A cysteine, the only one in the binding site, sits among the helices of the target, a sequence from an aldehyde dehydrogenase family protein of Microvirga. Around it lie leucines and alanines, interspersed with acidic residues. All structures and binding outcomes described here were computed, and none was measured in an assay.

Target sequence: MDGKISEHTVELVAQAIHEAEHQVCSWETEPSIRREHFRQCARNAITLLDEDIGVLLVALKEAIAERRVGTTGALV

Starting design, a 79-residue minibinder: SLENKEQLESLKRLLKVFEILLNELEEQAEKTKDKTEREILKARIKIYKKLIKKIRRKIEDIEKKIAAEEAKDKDKNKN

Predicted complex (target, then binder):
Amino acid sequence: MDGKISEHTVELVAQAIHEAEHQVCSWETEPSIRREHFRQCARNAITLLDEDIGVLLVALKEAIAERRVGTTGALV
Amino acid sequence: SLENKEQLESLKRLLKVFEILLNELEEQAEKTKDKTEREILKARIKIYKKLIKKIRRKIEDIEKKIAAEEAKDKDKNKN
Repeated sequence: MDGKISEHTVELVAQAIHEAEHQVCSWETEPSIRREHFRQCARNAITLLDEDIGVLLVALKEAIAERRVGTTGALV
Repeated sequence: SLENKEQLESLKRLLKVFEILLNELEEQAEKTKDKTEREILKARIKIYKKLIKKIRRKIEDIEKKIAAEEAKDKDKNKN
């Protein structure tokens, strides 16, 4: 049962994976083909975590808010 | 199966994200001197640890599926 996956959720998770993997460019400058690759990885993971997605979203939103204050350090 | 291996890779990539975030929270909690802020950080750390534990359990489940598939293929090749 895959349910409905929010595009906002997919985008948040995809961006988190992108940042964790030592990317040389920002999410906004990634080619669209590469952004879709990260989105598909996010969809796979979200589907497997179906019942835990709310906890995941709160955790990611907190991390994003903290990074907007000082974003010089990607996830190294 | 190939689908199981792709799902495994996706979960491991997500796990790494949360492992990094947890490490950052633990460093913040160690450095924070305000008692109230430290307790808030500790509560967040517990939530992250529970999420990581659930992700690891799902990874283990998929690894078991892959191992069972490979054992079945081995038996068929031997016969």

The binder met the target with two helices. The first ran past target Cys41 and a nonpolar surface extending from Ala16 to Ala63, while the second lay along the target from Leu48 to Glu66. Each trial mutated the best binder so far, termed the current lead, and was compared with it.

Trial 1 combined Gln7Asn with Lys54Ile and gave a better predicted binder, which became the current lead. Asn7 rested on target Leu48 as the glutamine had. Ile54 still touched target Asp52, but the salt bridge to that residue passed to binder Lys58, and binder Ile47 and Leu51 gained contact with target Val58 and Val55, respectively. The second helix may thus have gained nonpolar packing without sacrificing charge pairing.

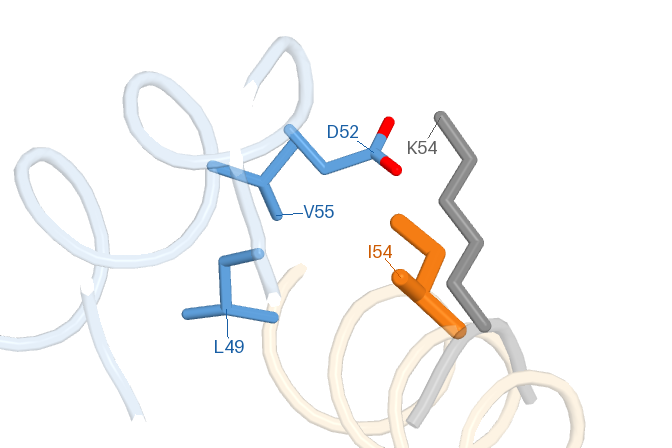
Lys54Ile beside target Leu49, Asp52 and Val55, with the old side chain in gray, the new in orange and target residues in blue. Each close-up shows one of several predicted models, with close polar atoms joined by dashes; the description keeps to bonds found in a majority of the models.

In trial 2, Phe18Ala and Ile47Met made predicted binding much weaker, and both were discarded. Phe18 had covered target Leu56, Ala59 and Leu60, whereas alanine made no lasting contact. Met47 kept target Ala59 and exchanged Val58 for Leu56. Removal of the ring from a hydrophobic patch seemed the likelier cause.

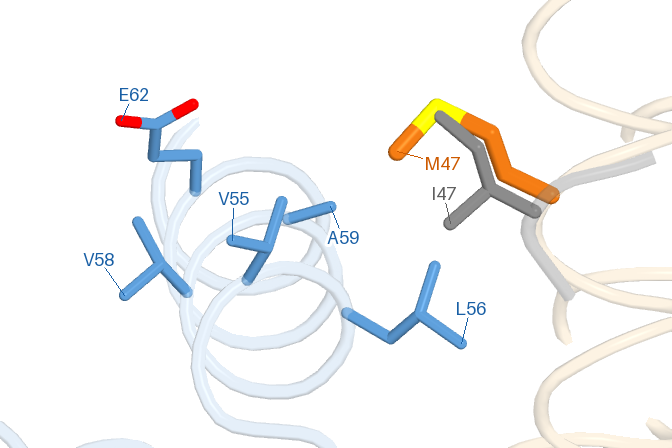
Ile47Met near target Leu56, Val58 and Ala59.

With Glu24Asn and Ile62Asp in trial 3, predicted affinity fell sharply, and the lead was unchanged. Glu24 had paired with target Arg67, and Ile62 had touched target Leu48. A charge beside that leucine could be costly, but the variant could not be placed reliably, leaving its contacts unknown.

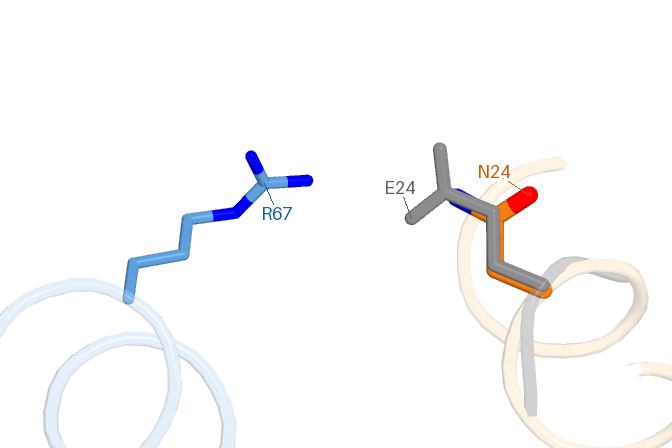
Glu24Asn near target Arg67, with the variant superimposed on the earlier design's pose.

Trial 4 introduced Arg44Glu and Tyr48Glu, which were predicted to destabilize the complex and were dropped. Arg44 had touched target Glu62 and formed a salt bridge with Glu66, while Tyr48 had lain against target Ala59 and hydrogen-bonded to its backbone. Neither glutamate held a contact, plausibly because this acidic stretch repelled them.

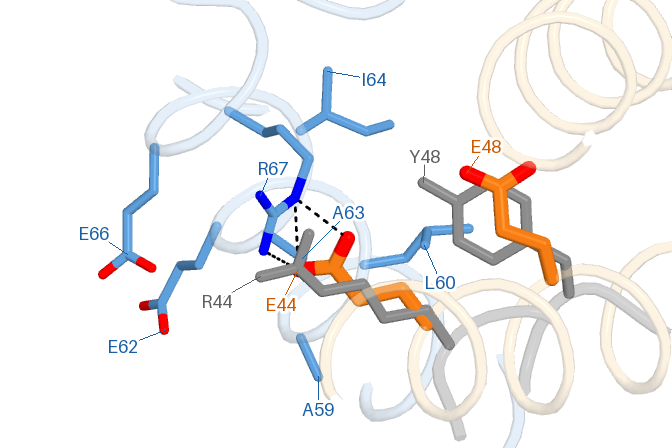
Arg44Glu and Tyr48Glu facing target Ala59, Glu62 and Glu66.

Leu11Ile and Glu24Asp, in trial 5, were predicted to be neutral and were not adopted. Ile11 retained target Leu48 and added Ala45, while the shorter Asp24 lost the salt bridge to target Arg67. Either that bridge mattered little or the two changes offset each other.

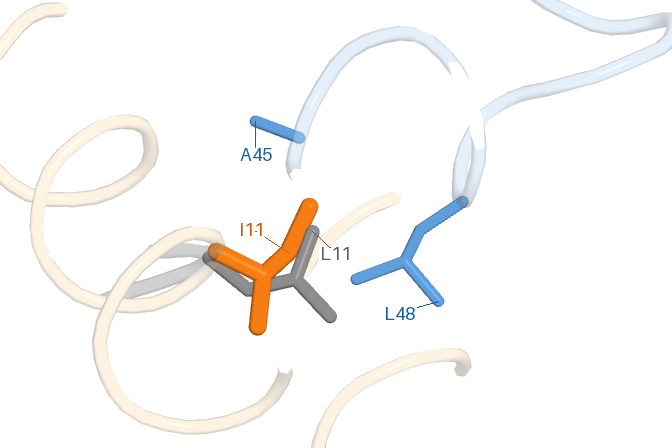
Leu11Ile against target Ala45 and Leu48.

Trial 6 paired Ser10Gly with Phe18Tyr, producing a far poorer predicted binder that was set aside. No dependable pose emerged. Glycine removed the hydroxyl that had bonded to target Asn44 and tends to loosen helices, while tyrosine added a hydroxyl where Phe18 had met nonpolar side chains. Either could have been responsible.

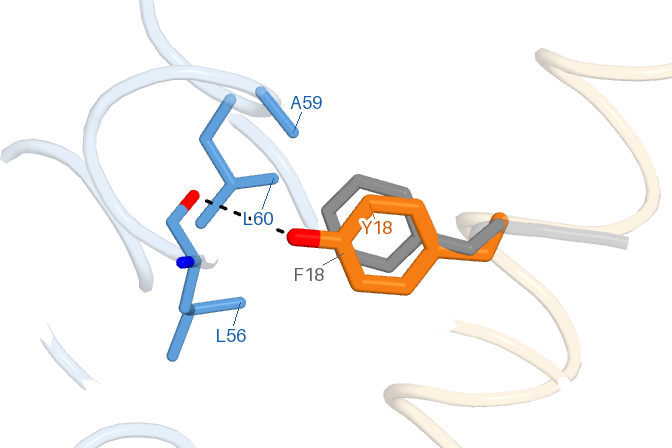
Phe18Tyr near target Leu56, Ala59 and Leu60.

Arg44Met and Ile47Arg followed in trial 7, where predicted affinity rose and the variant became the current lead. Met44 gave up the salt bridge to target Glu66 but lay against both it and Glu62. Arg47 left target Val58 and Ala59 to pair with Glu62, so a positive charge still faced the acidic stretch. On the first helix, binder Leu25 and Gln28 engaged target Arg68 and binder Leu21 met target Val69, while Glu24 lost target Arg67. The gain could not be assigned to one mutation.

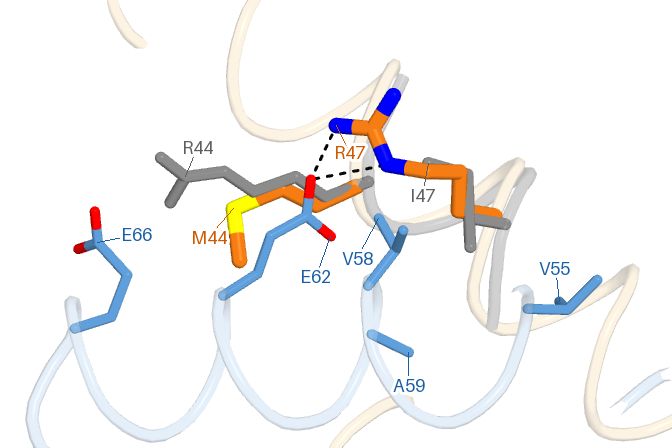
Ile47Arg and Arg44Met alongside target Val58, Ala59, Glu62 and Glu66.

In trial 8, Arg13Phe with Ile62Leu was predicted to be strongly deleterious and was rejected. Arg13 had stretched across target Ile17 and Cys41 and paired with Glu21, a dual role that an uncharged ring cannot fill. The change at position 62 was chemically milder, but without a trustworthy pose it could not be excluded as a cause.

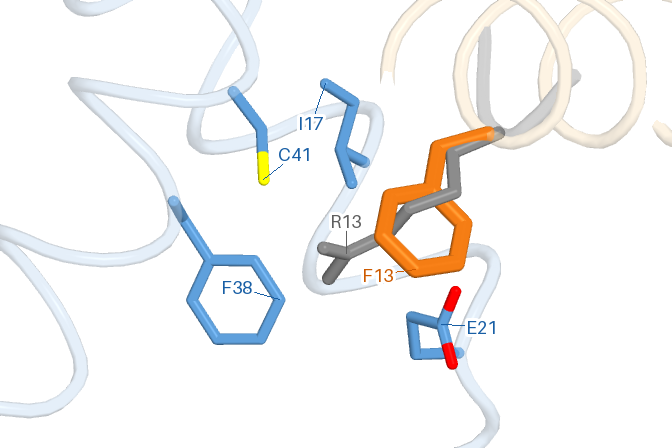
Arg13Phe among target Ile17, Glu21, Phe38 and Cys41.

Trial 9 tested Glu6Gln and Arg13Lys, and predicted binding was weaker, so the lead stood. Position 6 only grazed target Asn44 in either form. Lys13 preserved the contact with target Ile17 and the Glu21 salt bridge, and bonded to His37, but lost Cys41. This suggested that arginine's reach and flat guanidinium group counted alongside its charge.

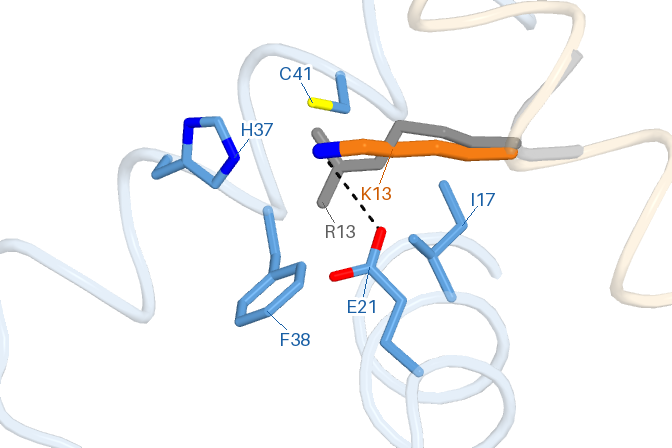
Arg13Lys near target Ile17, Glu21, His37 and Cys41.

Asn7Met and Glu24Trp, in trial 10, lowered predicted affinity steeply and were not kept. Asn7 had touched target Leu48, and Glu24 had by then paired with target Arg68. Both replacements were larger and less polar, but the modelled pose was too uncertain to show what either did.

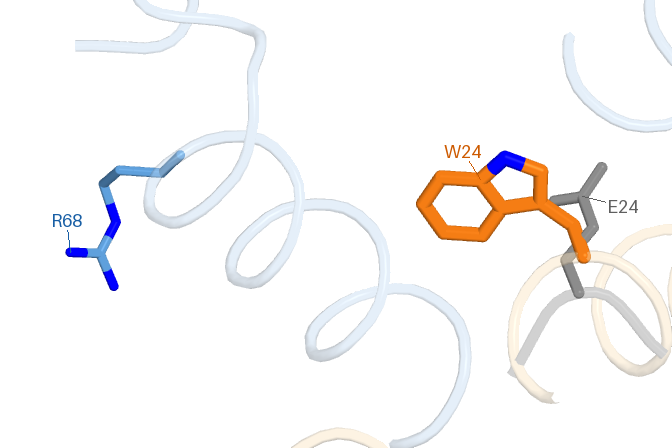
Glu24Trp near target Arg68.

Trial 11 brought Leu25Ile and Met44Phe, which left predicted binding essentially unchanged and were not retained. Ile25 still met target Arg68, and Phe44 covered target Glu62 and Glu66 as methionine had. Position 44 apparently accepted either a flexible or an aromatic nonpolar side chain.

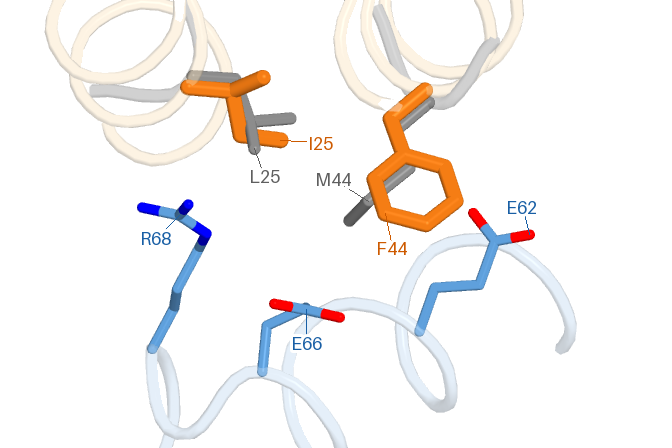
Met44Phe and Leu25Ile with target Glu62, Glu66 and Arg68.

Lys16Arg and Ile40Arg, in trial 12, were predicted to stabilize the complex and were carried into the current lead. Position 16 had no persistent contact before or after. Ile40 had likewise made none, but Arg40 reached target Glu66, restoring the salt bridge once supplied by binder Arg44 and offering the more evident explanation.

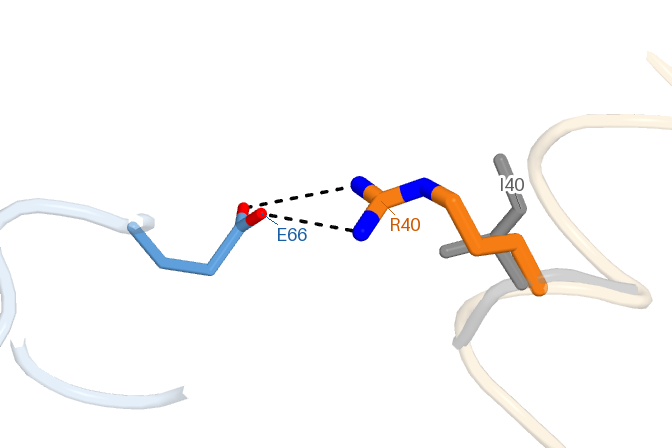
Ile40Arg beside target Glu66.

In trial 13, Ser10Tyr and Lys50Val yielded a poorer predicted binder, which was discarded. Tyr10 kept the hydrogen bond to target Asn44 and spread over Cys41, Ala45 and Leu48, while position 50 merely brushed target Val55 in both forms. These added contacts did not account for the decline.

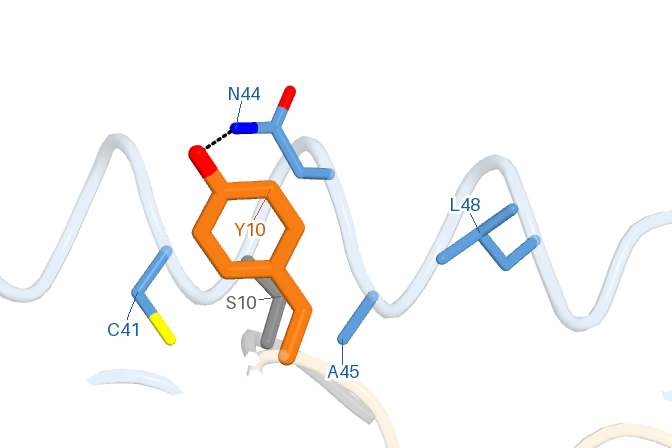
Ser10Tyr over target Cys41, Asn44, Ala45 and Leu48.

Trial 14 combined Leu14Pro with Ile54Phe, and predicted affinity fell greatly, leaving the lead in place. Pro14 almost lost the contact that leucine had made with target Ala45, and Phe54 met target Leu49 instead of Asp52 and Val55. The binder shifted, its Leu51 leaving target Val55 and its Lys58 leaving target Leu48. Proline probably distorted the first helix, although the bulkier ring may have contributed.

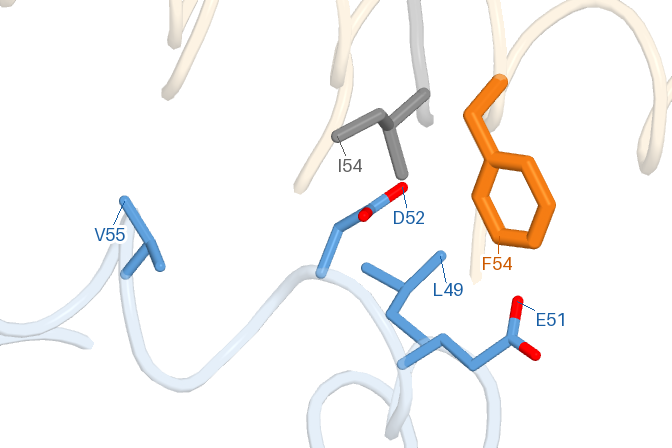
Ile54Phe near target Leu49, Asp52 and Val55.

Phe18Gln and Ile20Val, in trial 15, were predicted to destabilize the complex severely and were abandoned. Gln18 scarcely reached target Leu56, and the shorter Val20 retained little contact with target Ala20. Every replacement of Phe18 had accompanied a large predicted loss, consistent with a need for a large, wholly nonpolar side chain, although none was tested alone.

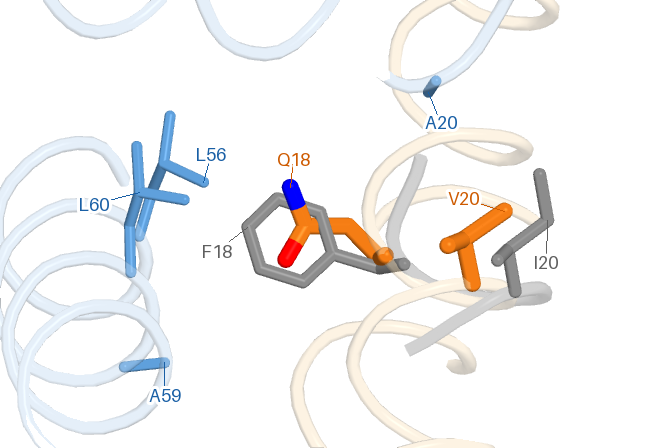
Phe18Gln and Ile20Val opposite target Ala20, Leu56, Ala59 and Leu60.

Trial 16 introduced Leu25Val and Arg47His, which were predicted to be beneficial and entered the current lead. His47 replaced the salt bridge to target Glu62 with a hydrogen bond and also touched Val58, perhaps combining the packing of the original isoleucine with a polar interaction. Val25 lost target Arg68, and binder Tyr48 lost its backbone bond to target Ala59, so neither contact appeared essential.

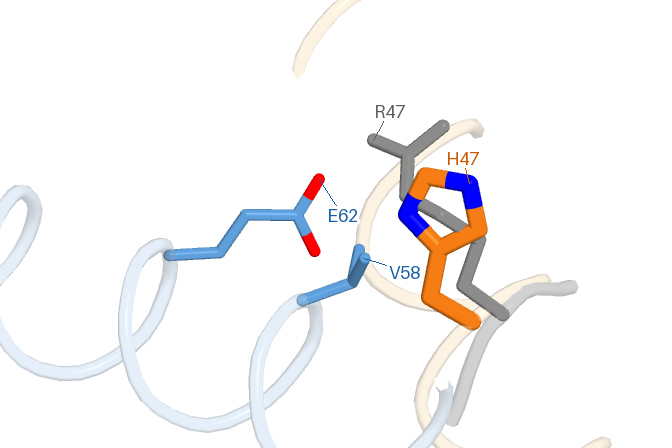
Arg47His against target Val58 and Glu62.

With Asn7Arg and Arg16Lys in trial 17, predicted binding was weaker, and neither was adopted. Arg7 touched target Leu48 as asparagine had, while Lys16 lost the arginine's marginal contact with target Glu21. Such small differences offered no clear explanation.

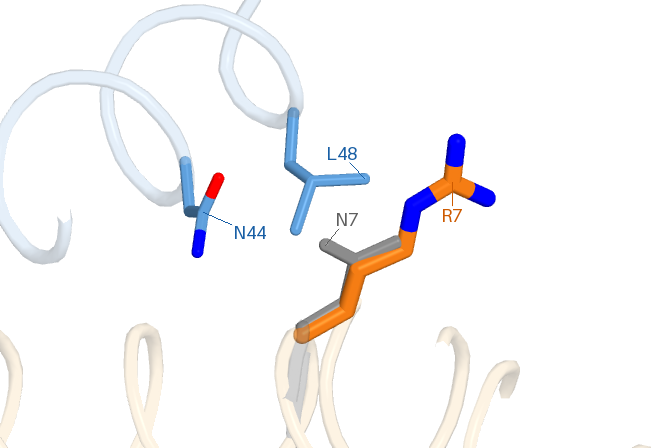
Asn7Arg near target Asn44 and Leu48.

In trial 18, Ile20Lys and Leu51Ala gave a much poorer predicted binder, which was rejected. Lys20 still met target Ala20 and bonded to its backbone, but Ala51 kept only Leu56 of the target, losing Val55. Binder His47 also lost packing against target Glu62, and binder Lys58 its bridge to target Asp52, suggesting that the smaller side chain had unsettled the second helix.

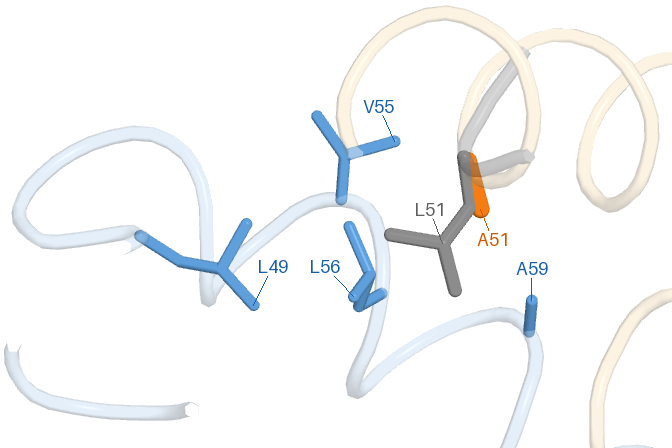
Leu51Ala near target Val55 and Leu56.

The best design overall was that of trial 16, carrying Gln7Asn, Lys16Arg, Leu25Val, Ile40Arg, Arg44Met, Ile47His and Lys54Ile. Its predicted binding was far stronger than that of the starting design, and its interface was modelled with confidence.

Final design: SLENKENLESLKRLLRVFEILLNEVEEQAEKTKDKTERERLKAMIKHYKKLIKIIRRKIEDIEKKIAAEEAKDKDKNKN

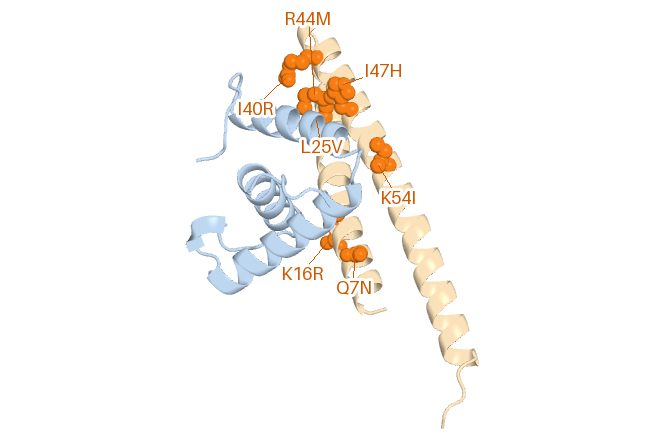
The final complex, with the target in pale blue, the binder in pale orange and side chains that differ from the start as orange spheres.

Because mutations came in pairs, the preferences of individual positions remained inferences. The predictions favored a nonpolar centre, with binder Phe18 on target Leu56 and Ala59, and binder Leu14, Ile20, Leu51 and Ile54 on target Ala45, Ala20, Leu56 and Val55, respectively. Around it they favored binder Arg13 spanning target Cys41 and Glu21, small polar residues at binder positions 7 and 10, and binder Lys58 paired with target Asp52. The target's Glu62 and Glu66 were best met by arginine at binder position 40, methionine or phenylalanine at 44 and histidine at 47. The predictions disfavored acidic residues facing those glutamates, proline or glycine within the first helix, replacement of Arg13, and smaller or more polar side chains in the nonpolar centre.